Scientist: The target is the D-alanyl carrier protein of Lactobacillus delbrueckii subsp. bulgaricus: MDIQKQIVDILAEATGEDFSDNMDQELYESGIMDSMTTVQMLLTLQETFDITVPVSEFNRDDWNTPNKLVEQVKKLQDEE

The starting design is an antibody Fv: VH: QVQLQESGPGLVKPSETLSLTCTVSGFSNRHQRSHWVRQAPGKGLEWLGVINYLGSSYYNTPFTSRLTISVDTSKNQFSLKLSSVTAADTAVYYCARNSLQAIAHWGQGTLVTVSS VL: EIVLTQSPDFQSVTPKEKVTITCRASQSVKKRLHWYQQKPDQSPKLLIKHATTLQSGIPSRFSGSGSGTDFTLTINSLEAEDAATYYCQQSRKKPPTFGQGTKLEIK

Structure prediction before any mutation:
């Protein structure tokens, strides 16, 4: 089971959409994600991957596609 | 709120496979990871391995050849199989559940004795 | 793997005294250090998470401090019910590891 599959599942839980065939979909300008779904997603990422996402390090430009979420999780796992 | 209960045989013969199941009940976050930890009589805690709800697992190095952890989300269960057991595997086995990096929820533990 | 060394291994203590238990990590675990209490014939119980955060339902006489490699669990006014073995545990690097335990007994 890889990180991509887990990220797709987490986004489906938070948004109701399946991104498995669209990992470059922009999530915020599109209106798919908002403040509430972002909080839900970040809490779930922390539980799923045993990582910490500092509020000061979150920014939408680096977290605004499913592929970018995969990259951020890998980065935080390496740092932890 | 979340509750964990171990079940399985308390006596296992040497060279056979130790098999335990943990049933998860109460309200829980499915993304919390599930652990097995054991404690030999009079000794400290030994972490065995972990599994997530998708079945991805990680085992402590000494156990990689003998340990299998599985999950059955439809039954809210996860399980442990430890093959080729010896007297050194006699211990209380705990199932447990993560919350925000700490192991917050523990089962009551079940003693498994390896003896002929 | 990260080795956690607790001190002392054993301590006999008098009620109402302040008790301090230390945990030293072989490399930095930042604040990913947790404390557990285990009474005889019981499962471990989470006391302190992330070095300093008191778990819900735990009496305020328990506190934790430290970061990096040196951590302390403090029981500010010991009660008879606090006789137990205490373990630190790190979650910074796989595999997670436990300290060897500190047993507290009542004089």
């Amino acid at each position: 089971m890889d990180i991509q599959k887990q990220i797709v599942d987490i986004l489906a839980e938070a948004t109701g959409e399946d991104f498995s065939d669209n990992m470059d979909q922009e999530l915020y300008e599109s209106g798919i994600m908002d403040s509430m779904t972002t909080v839900q997603m970040l809490l779930t990422l922390q539980e799923t991957f045993d990582i910490t996402v500092p509020v000061s390090e979150f920014n939408r430009d680096d977290w605004n596609t499913p592929n970018k979420l995969v990259e951020q999780v890998k980065k935080l796992q390496d740092e932890e | 709120q979340v509750q964990l209960q171990e079940s399985g045989p308390g006596l296992v013969k040497p060279s056979e496979t130790l098999s335990l199941t943990c049933t998860v009940s109460g309200f829980s976050n499915r993304h919390q990871r599930s652990h097995w930890v054991r404690q030999a009589p009079g000794k400290g805690l030994e972490w065995l391995g972990v599994i997530n709800y998708l079945g991805s697992s990680y085992y402590n190095t000494p156990f990689t050849s003998r340990l299998t952890i599985s999950v059955d989300t439809s039954k809210n269960q996860f399980s442990l199989k430890l093959s080729s057991v010896t007297a050194a595997d006699t211990a209380v086995y705990y199932c447990a559940r993560n919350s925000l990096q700490a192991i917050a929820h523990w089962g009551q533990g079940t003693l498994v004795t390896v003896s002929s | 793997e990260i080795v956690l060394t607790q001190s002392p291994d054993f301590q006999s203590v008098t009620p109402k005294e302040k008790v301090t238990i230390t945990c030293r990590a072989s490399q930095s675990v930042k604040k990913r250090l947790h404390w557990y209490q285990q009474k005889p014939d019981q499962s471990p119980k989470l006391l302190i998470k992330h070095a300093t955060t008191l778990q819900s339902g735990i009496p305020s006489r328990f506190s934790g401090s430290g970061s990096g490699t040196d951590f302390t669990l403090t029981i500010n006014s010991l009660e008879a019910e606090d006789a137990a073995t205490y373990y630190c545990q790190q979650s910074r690097k796989k595999p997670p590891t436990f300290g060897q335990g500190t047993k507290l007994e009542i004089k």

How does it sit?

Colleague: It covers an acidic surface. I'll mark heavy and light chain residues H: and L:, leave target residues unprefixed, and number each chain sequentially. Along the target's helices, H:Arg30 forms salt bridges with Asp9 and Glu13, with H:His31, H:Tyr53, H:Leu54 and H:Leu100 adding packing. In the target's loops, Asp50 pairs with H:Arg33 and Glu80 with L:Arg32. All structures and binding outcomes here are predictions, with no measurements behind them.

Scientist: What does H:R33E + L:R32T do? Both arginines make salt bridges, and L:Arg32 also hydrogen-bonds to Thr52.

Colleague: Predicted binding is reduced, so the starting design remains the parent. The candidate has no reliable placement. Removing two positive charges and putting a carboxylate near Asp50 probably suits this acidic surface poorly.

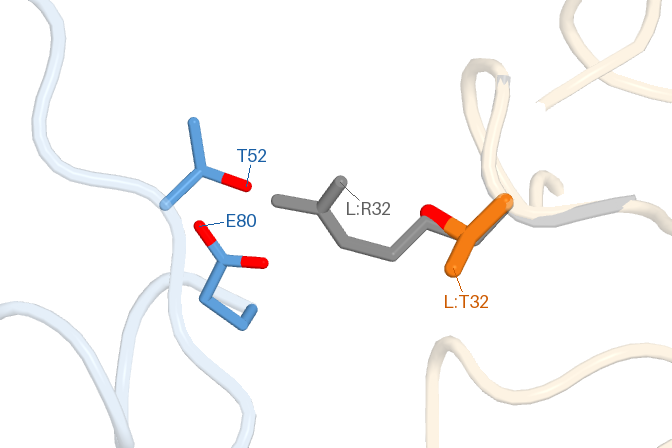
L:R32T is overlaid on the parent's pose near Thr52 and Glu80, with the old side chain gray, the new one orange and target residues blue. Only one of the repeated predictions is pictured each time, with dashes for its possible hydrogen bonds; the discussion ignores those that don't recur across predictions.

Scientist: And L:R32N + L:S91N? That replaces the same light chain arginine and a serine that grazes Asp50.

Colleague: Predicted affinity decreases, and the binding geometry is uncertain. Asparagine can hydrogen-bond, but it is short and neutral, so the missing salt bridge to Glu80 is a plausible cause.

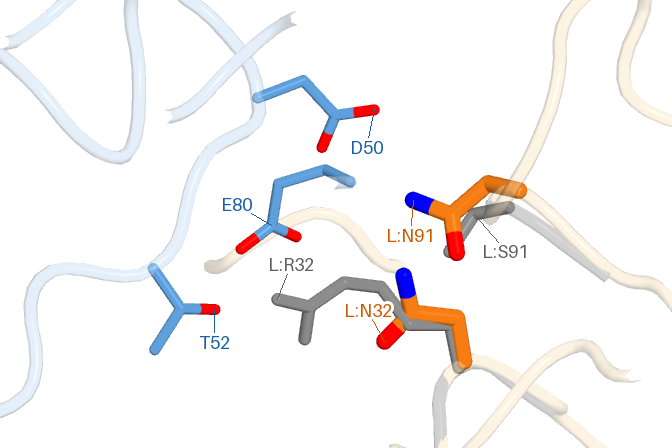
L:R32N + L:S91N is overlaid on the parent's pose beside Asp50, Thr52 and Glu80.

Scientist: H:Leu54 rests against Met1 and Gln6, while H:Leu100 touches Glu47 and bonds to it through its backbone. What about H:L54H + H:L100W?

Colleague: Predicted binding is weaker, with no dependable contacts to inspect. Histidine may be too polar or tryptophan too bulky, but their effects can't be separated.

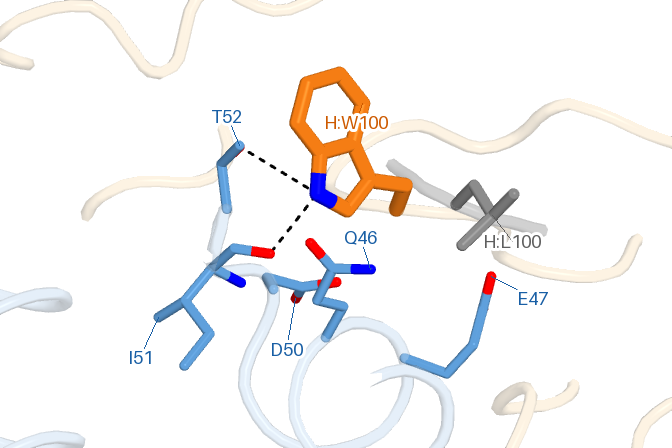
H:L100W is shown with Gln46, Glu47, Asp50, Ile51 and Thr52.

Scientist: How does H:Y53L + H:S99E fare? The tyrosine lies against Asp9 and hydrogen-bonds to it, and the serine just brushes Glu47.

Colleague: Computed binding goes down, and the pose is unresolved. Leucine has no hydroxyl to offer Asp9, and the new glutamate may repel Glu47.

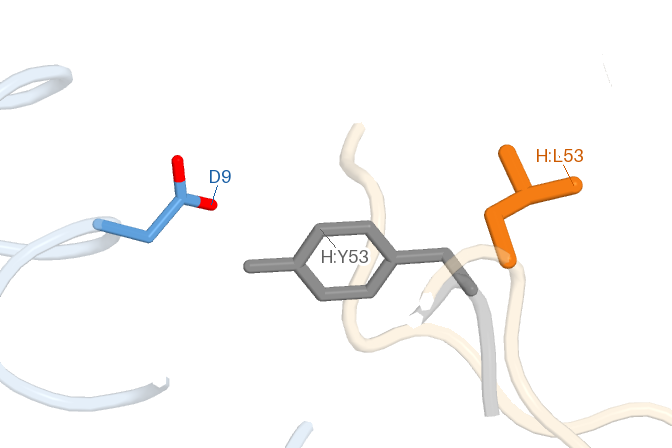
H:Y53L is overlaid on the parent's pose next to Asp9.

Scientist: Take H:S28P + H:Q32Y. H:Ser28 has no lasting target contact, and H:Gln32 only skims Glu47.

Colleague: Predicted affinity is lower. No clear pose emerges, and the old contacts don't explain the loss. Proline restricts the backbone and tyrosine adds bulk, so either might reshape CDR-H1.

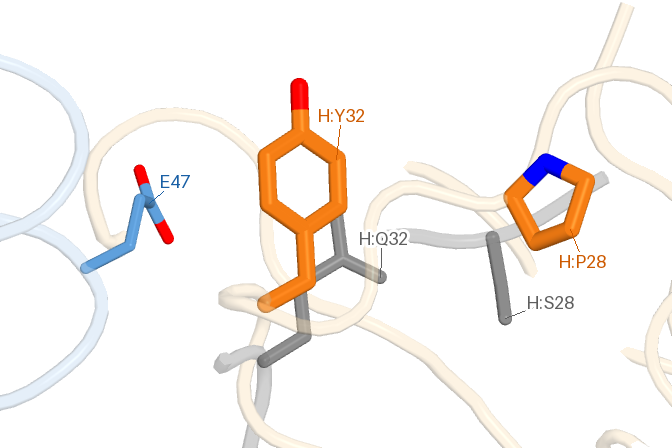
H:S28P + H:Q32Y is shown with Glu47.

Scientist: What about H:H31Y + H:L54Y? The histidine hydrogen-bonds to Glu13 and Thr48 and leans on Thr44, while the leucine meets Met1 and Gln6.

Colleague: Predicted binding is greatly improved, and this candidate becomes the parent. H:Tyr54 spreads across Met1, Gln6, Asp9, Ile10 and Thr48 and hydrogen-bonds to Asp9, while H:Tyr31 keeps only the Thr44 contact. H:Asn52 gains bonds to Gln6 and the Thr48 backbone, and H:Gln32 settles against Glu47, although H:Arg30 and H:Tyr53 lose their hold on Asp9. The broad ring and hydroxyl of H:Tyr54 seem suited to this partly nonpolar patch, but either mutation could contribute.

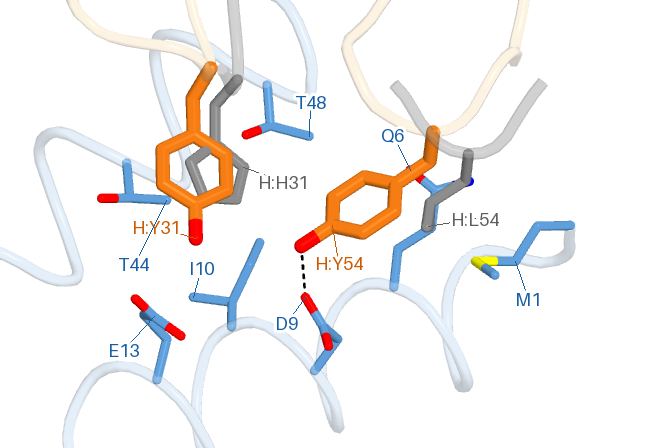
H:H31Y + H:L54Y is shown among Met1, Gln6, Asp9, Ile10, Glu13, Thr44 and Thr48.

Scientist: Here H:Arg33 pairs with Asp50 and bonds to the Glu47 backbone, and H:Gln101 bonds to Thr52. What follows from H:R33Q + H:Q101V?

Colleague: Predicted affinity decreases sharply, leaving no trustworthy pose. Glutamine lacks the charge for a salt bridge and valine's side chain cannot hydrogen-bond, so the grip on this target loop probably loosens at two points.

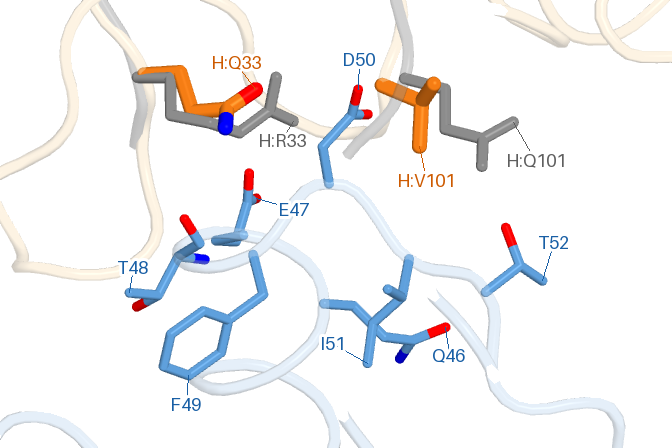
H:R33Q + H:Q101V is overlaid on the parent's pose along Gln46 through Thr52.

Scientist: And H:Q101F + L:R32K? Both old residues bond to Thr52, and the arginine also lies against it and pairs with Glu80.

Colleague: Computed binding goes down. H:Phe101 contacts Gln46, Ile51 and Thr52 without a hydrogen bond, L:Lys32 keeps only the Thr52 bond, and H:Gln32 loses its Glu47 packing. The ring's added surface apparently doesn't repay the lost polar contacts.

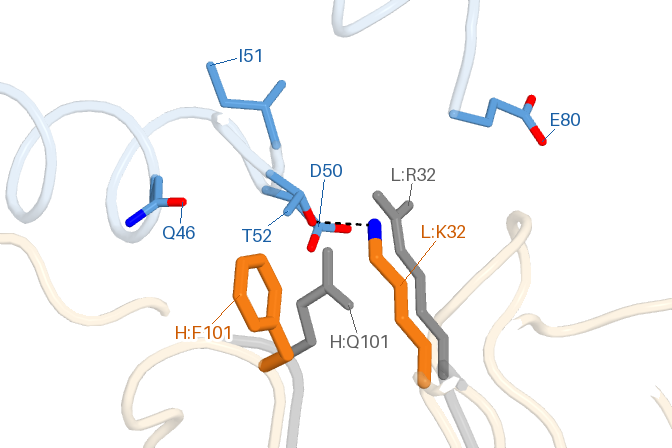
H:Q101F + L:R32K is shown with Gln46, Asp50, Ile51, Thr52 and Glu80.

Scientist: H:Leu100 now touches Leu43 and Glu47, with its backbone bonded to the latter, while L:Pro96 has no stable target contact. What does H:L100D + L:P96A do?

Colleague: Predicted affinity increases, and both mutations carry forward. H:Asp100 retains just the backbone bond. Elsewhere H:Ser56 gains a bond to Gln6 and L:Arg92 comes against Glu80, while H:Gln32 loses its Glu47 packing. These contacts don't readily explain a gain with an acid beside Glu47; a shift in how the loops sit is one possibility.

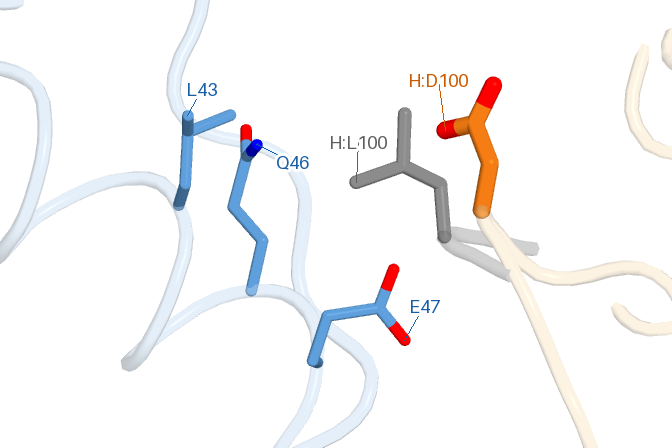
H:L100D is shown with Leu43, Gln46 and Glu47.

Scientist: How about H:R33E + H:Y54K? The arginine holds Asp50 and the Glu47 backbone, and the tyrosine covers the patch around Asp9 and Ile10.

Colleague: Predicted binding is much weaker, and the Fv has no settled position. Glutamate likely repels Asp50, and lysine, though it might pair with Asp9, lacks the ring's flat packing surface.

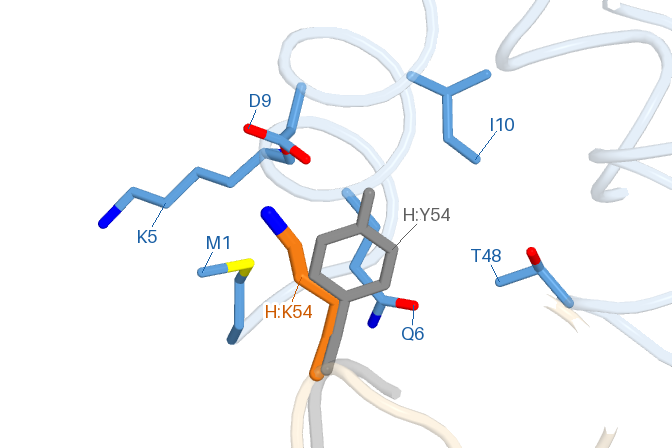
H:Y54K is overlaid on the parent's pose among Met1, Lys5, Gln6, Asp9, Ile10 and Thr48.

Scientist: H:Arg30 pairs with Glu13, and H:Asn98 hardly reaches Glu47. What happens with H:R30Y + H:N98D?

Colleague: Computed binding goes down steeply, with no credible arrangement to examine. A salt bridge is removed, and both mutations make the binder more negative, which plausibly hurts near these acids.

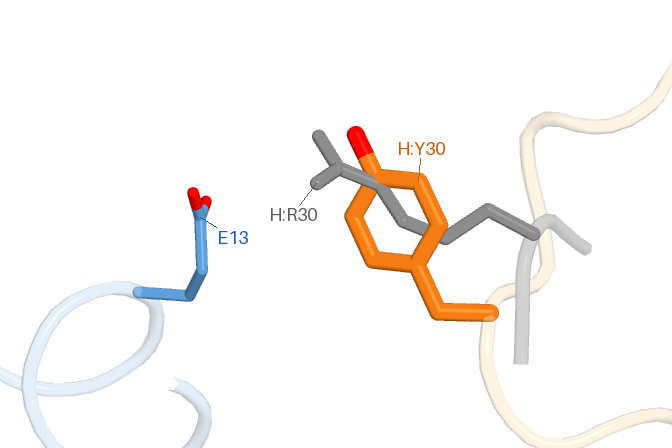
H:R30Y is overlaid on the parent's pose beside Glu13.

Scientist: And H:Y58N + H:N98Q? That changes the same asparagine near Glu47, plus a tyrosine with no persistent target contact.

Colleague: Predicted binding is stronger, making this the parent. H:Gln98 hydrogen-bonds to Asp50, while H:Asn58 has no consistent partner on the target. The bonds from H:Arg33 to the Glu47 backbone and from H:Ser56 to Gln6 disappear. Glutamine's extra methylene may bring a neutral donor within reach of Asp50, though an indirect effect of H:Y58N remains possible.

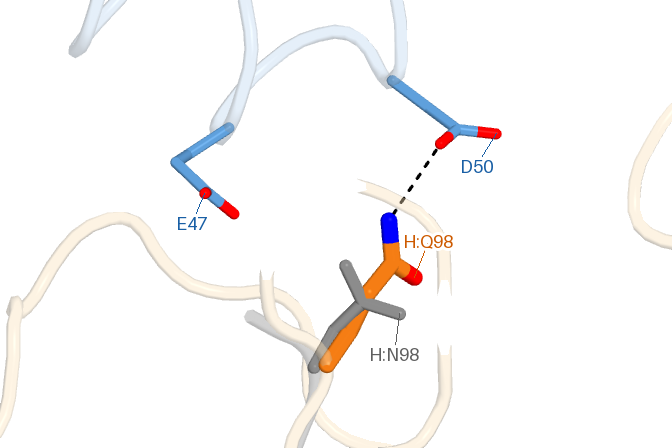
H:N98Q is shown with Glu47 and Asp50.

Scientist: What about H:Y31N + L:R32F? The tyrosine rests on Thr44, and L:Arg32 now pairs with Asp50 and bonds to its backbone.

Colleague: Predicted affinity is far lower, and the new contacts are uncertain. Phenylalanine can make neither polar interaction, and asparagine probably covers Thr44 less well than a ring does.

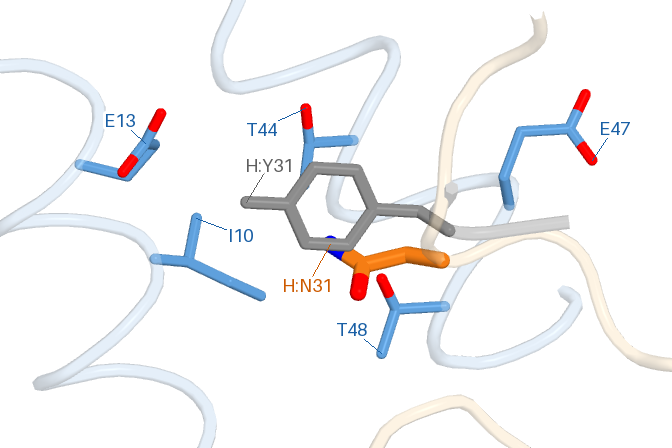
H:Y31N is overlaid on the parent's pose near Ile10, Glu13, Thr44, Glu47 and Thr48.

Scientist: Consider H:D100L + L:R92L. The aspartate's backbone bonds to Glu47, and the arginine lies against Glu80 and bonds to its backbone.

Colleague: Predicted binding is reduced. H:Leu100 keeps the backbone bond and regains Glu47 packing, while L:Leu92 touches Glu80 without a hydrogen bond. Losing that bond and a positive charge may matter. The result also fits a preference for H:Asp100 over leucine, but no candidate isolates it.

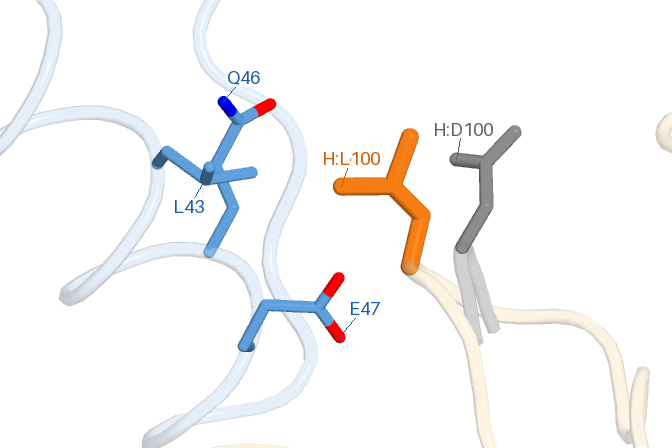
H:D100L is shown beside Leu43, Gln46 and Glu47.

Scientist: How does H:N29H + H:R33Y compare? The asparagine has only a glancing contact with Glu47, and the arginine still pairs with Asp50.

Colleague: Predicted affinity decreases greatly, without a well-defined pose. Tyrosine, like glutamate and glutamine here, offers Asp50 no positive charge. That is a likely shared cause, although each comes with a second mutation.

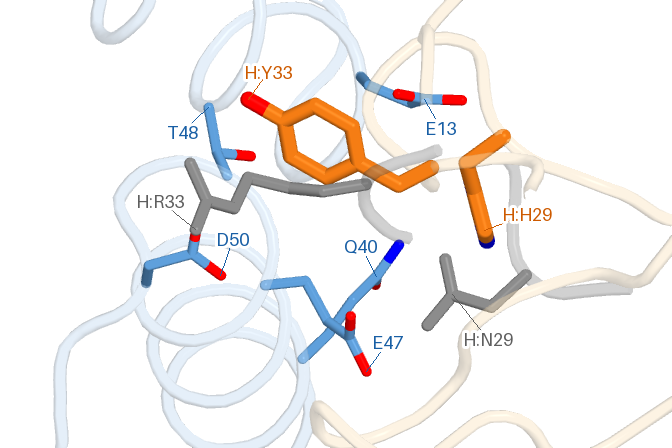
H:N29H + H:R33Y is shown with Glu13, Gln40, Glu47, Thr48 and Asp50.

Scientist: And H:Y31W + H:S99G? The tyrosine sits on Thr44, and the serine lightly touches Glu47.

Colleague: Predicted binding is much weaker, and the placement is too doubtful to show why. Tryptophan may crowd a site that accepts histidine and tyrosine, or glycine may make CDR-H3 too flexible.

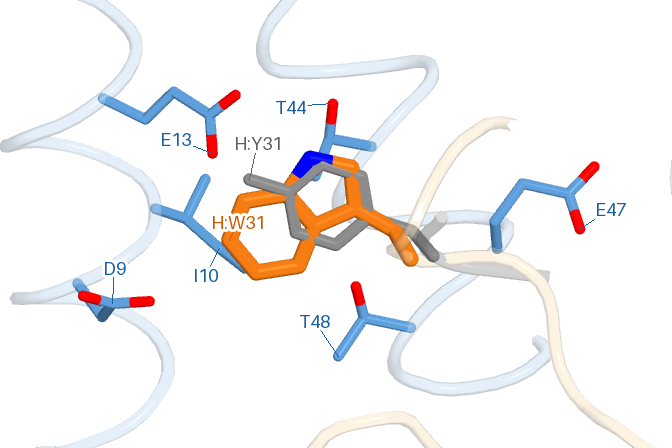
H:Y31W is shown among Asp9, Ile10, Glu13, Thr44, Glu47 and Thr48.

Scientist: Which design comes out best overall?

Colleague: The one carrying H:H31Y + H:L54Y + H:Y58N + H:N98Q + H:L100D + L:P96A. Its predicted affinity is far higher than the starting design's, and its interface is modelled with confidence.

Its sequence is: VH: QVQLQESGPGLVKPSETLSLTCTVSGFSNRYQRSHWVRQAPGKGLEWLGVINYYGSSNYNTPFTSRLTISVDTSKNQFSLKLSSVTAADTAVYYCARQSDQAIAHWGQGTLVTVSS VL: EIVLTQSPDFQSVTPKEKVTITCRASQSVKKRLHWYQQKPDQSPKLLIKHATTLQSGIPSRFSGSGSGTDFTLTINSLEAEDAATYYCQQSRKKPATFGQGTKLEIK

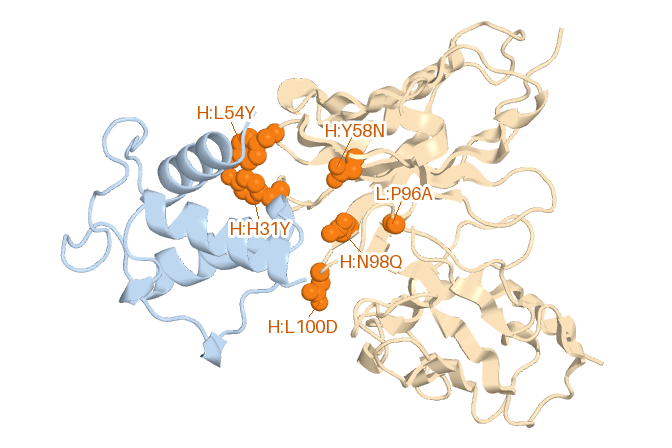
The whole final complex shows the target in pale blue and the binder in pale orange, with side chains that differ from the start as orange spheres.

Scientist: So what does this target want from a binder?

Colleague: The predictions favor aromatic packing on the helices, with H:Tyr54 spanning the patch around Asp9, Ile10 and Thr48, H:Tyr31 on Thr44, and H:Asn52 adding hydrogen bonds. They also favor positive charges and hydrogen-bond donors facing the acids. Asp50 is the hub, paired with H:Arg33 and L:Arg32 and bonded by the neutral amide of H:Gln98, while H:Gln101 holds its backbone and Thr52. H:Arg30 pairs with Glu13, and L:Lys30 and L:Arg92 bond to the Glu80 backbone.

They disfavor candidates that replace those arginines, make H:Gln101 hydrophobic, or put tryptophan at heavy positions 31 or 100. Candidates with acids at heavy positions 33, 98 or 99 also fare poorly, yet H:Asp100, which contacts Glu47 through its backbone, is accommodated, so charge has to be judged site by site. Because the mutations all come in pairs, each single-position preference remains an inference.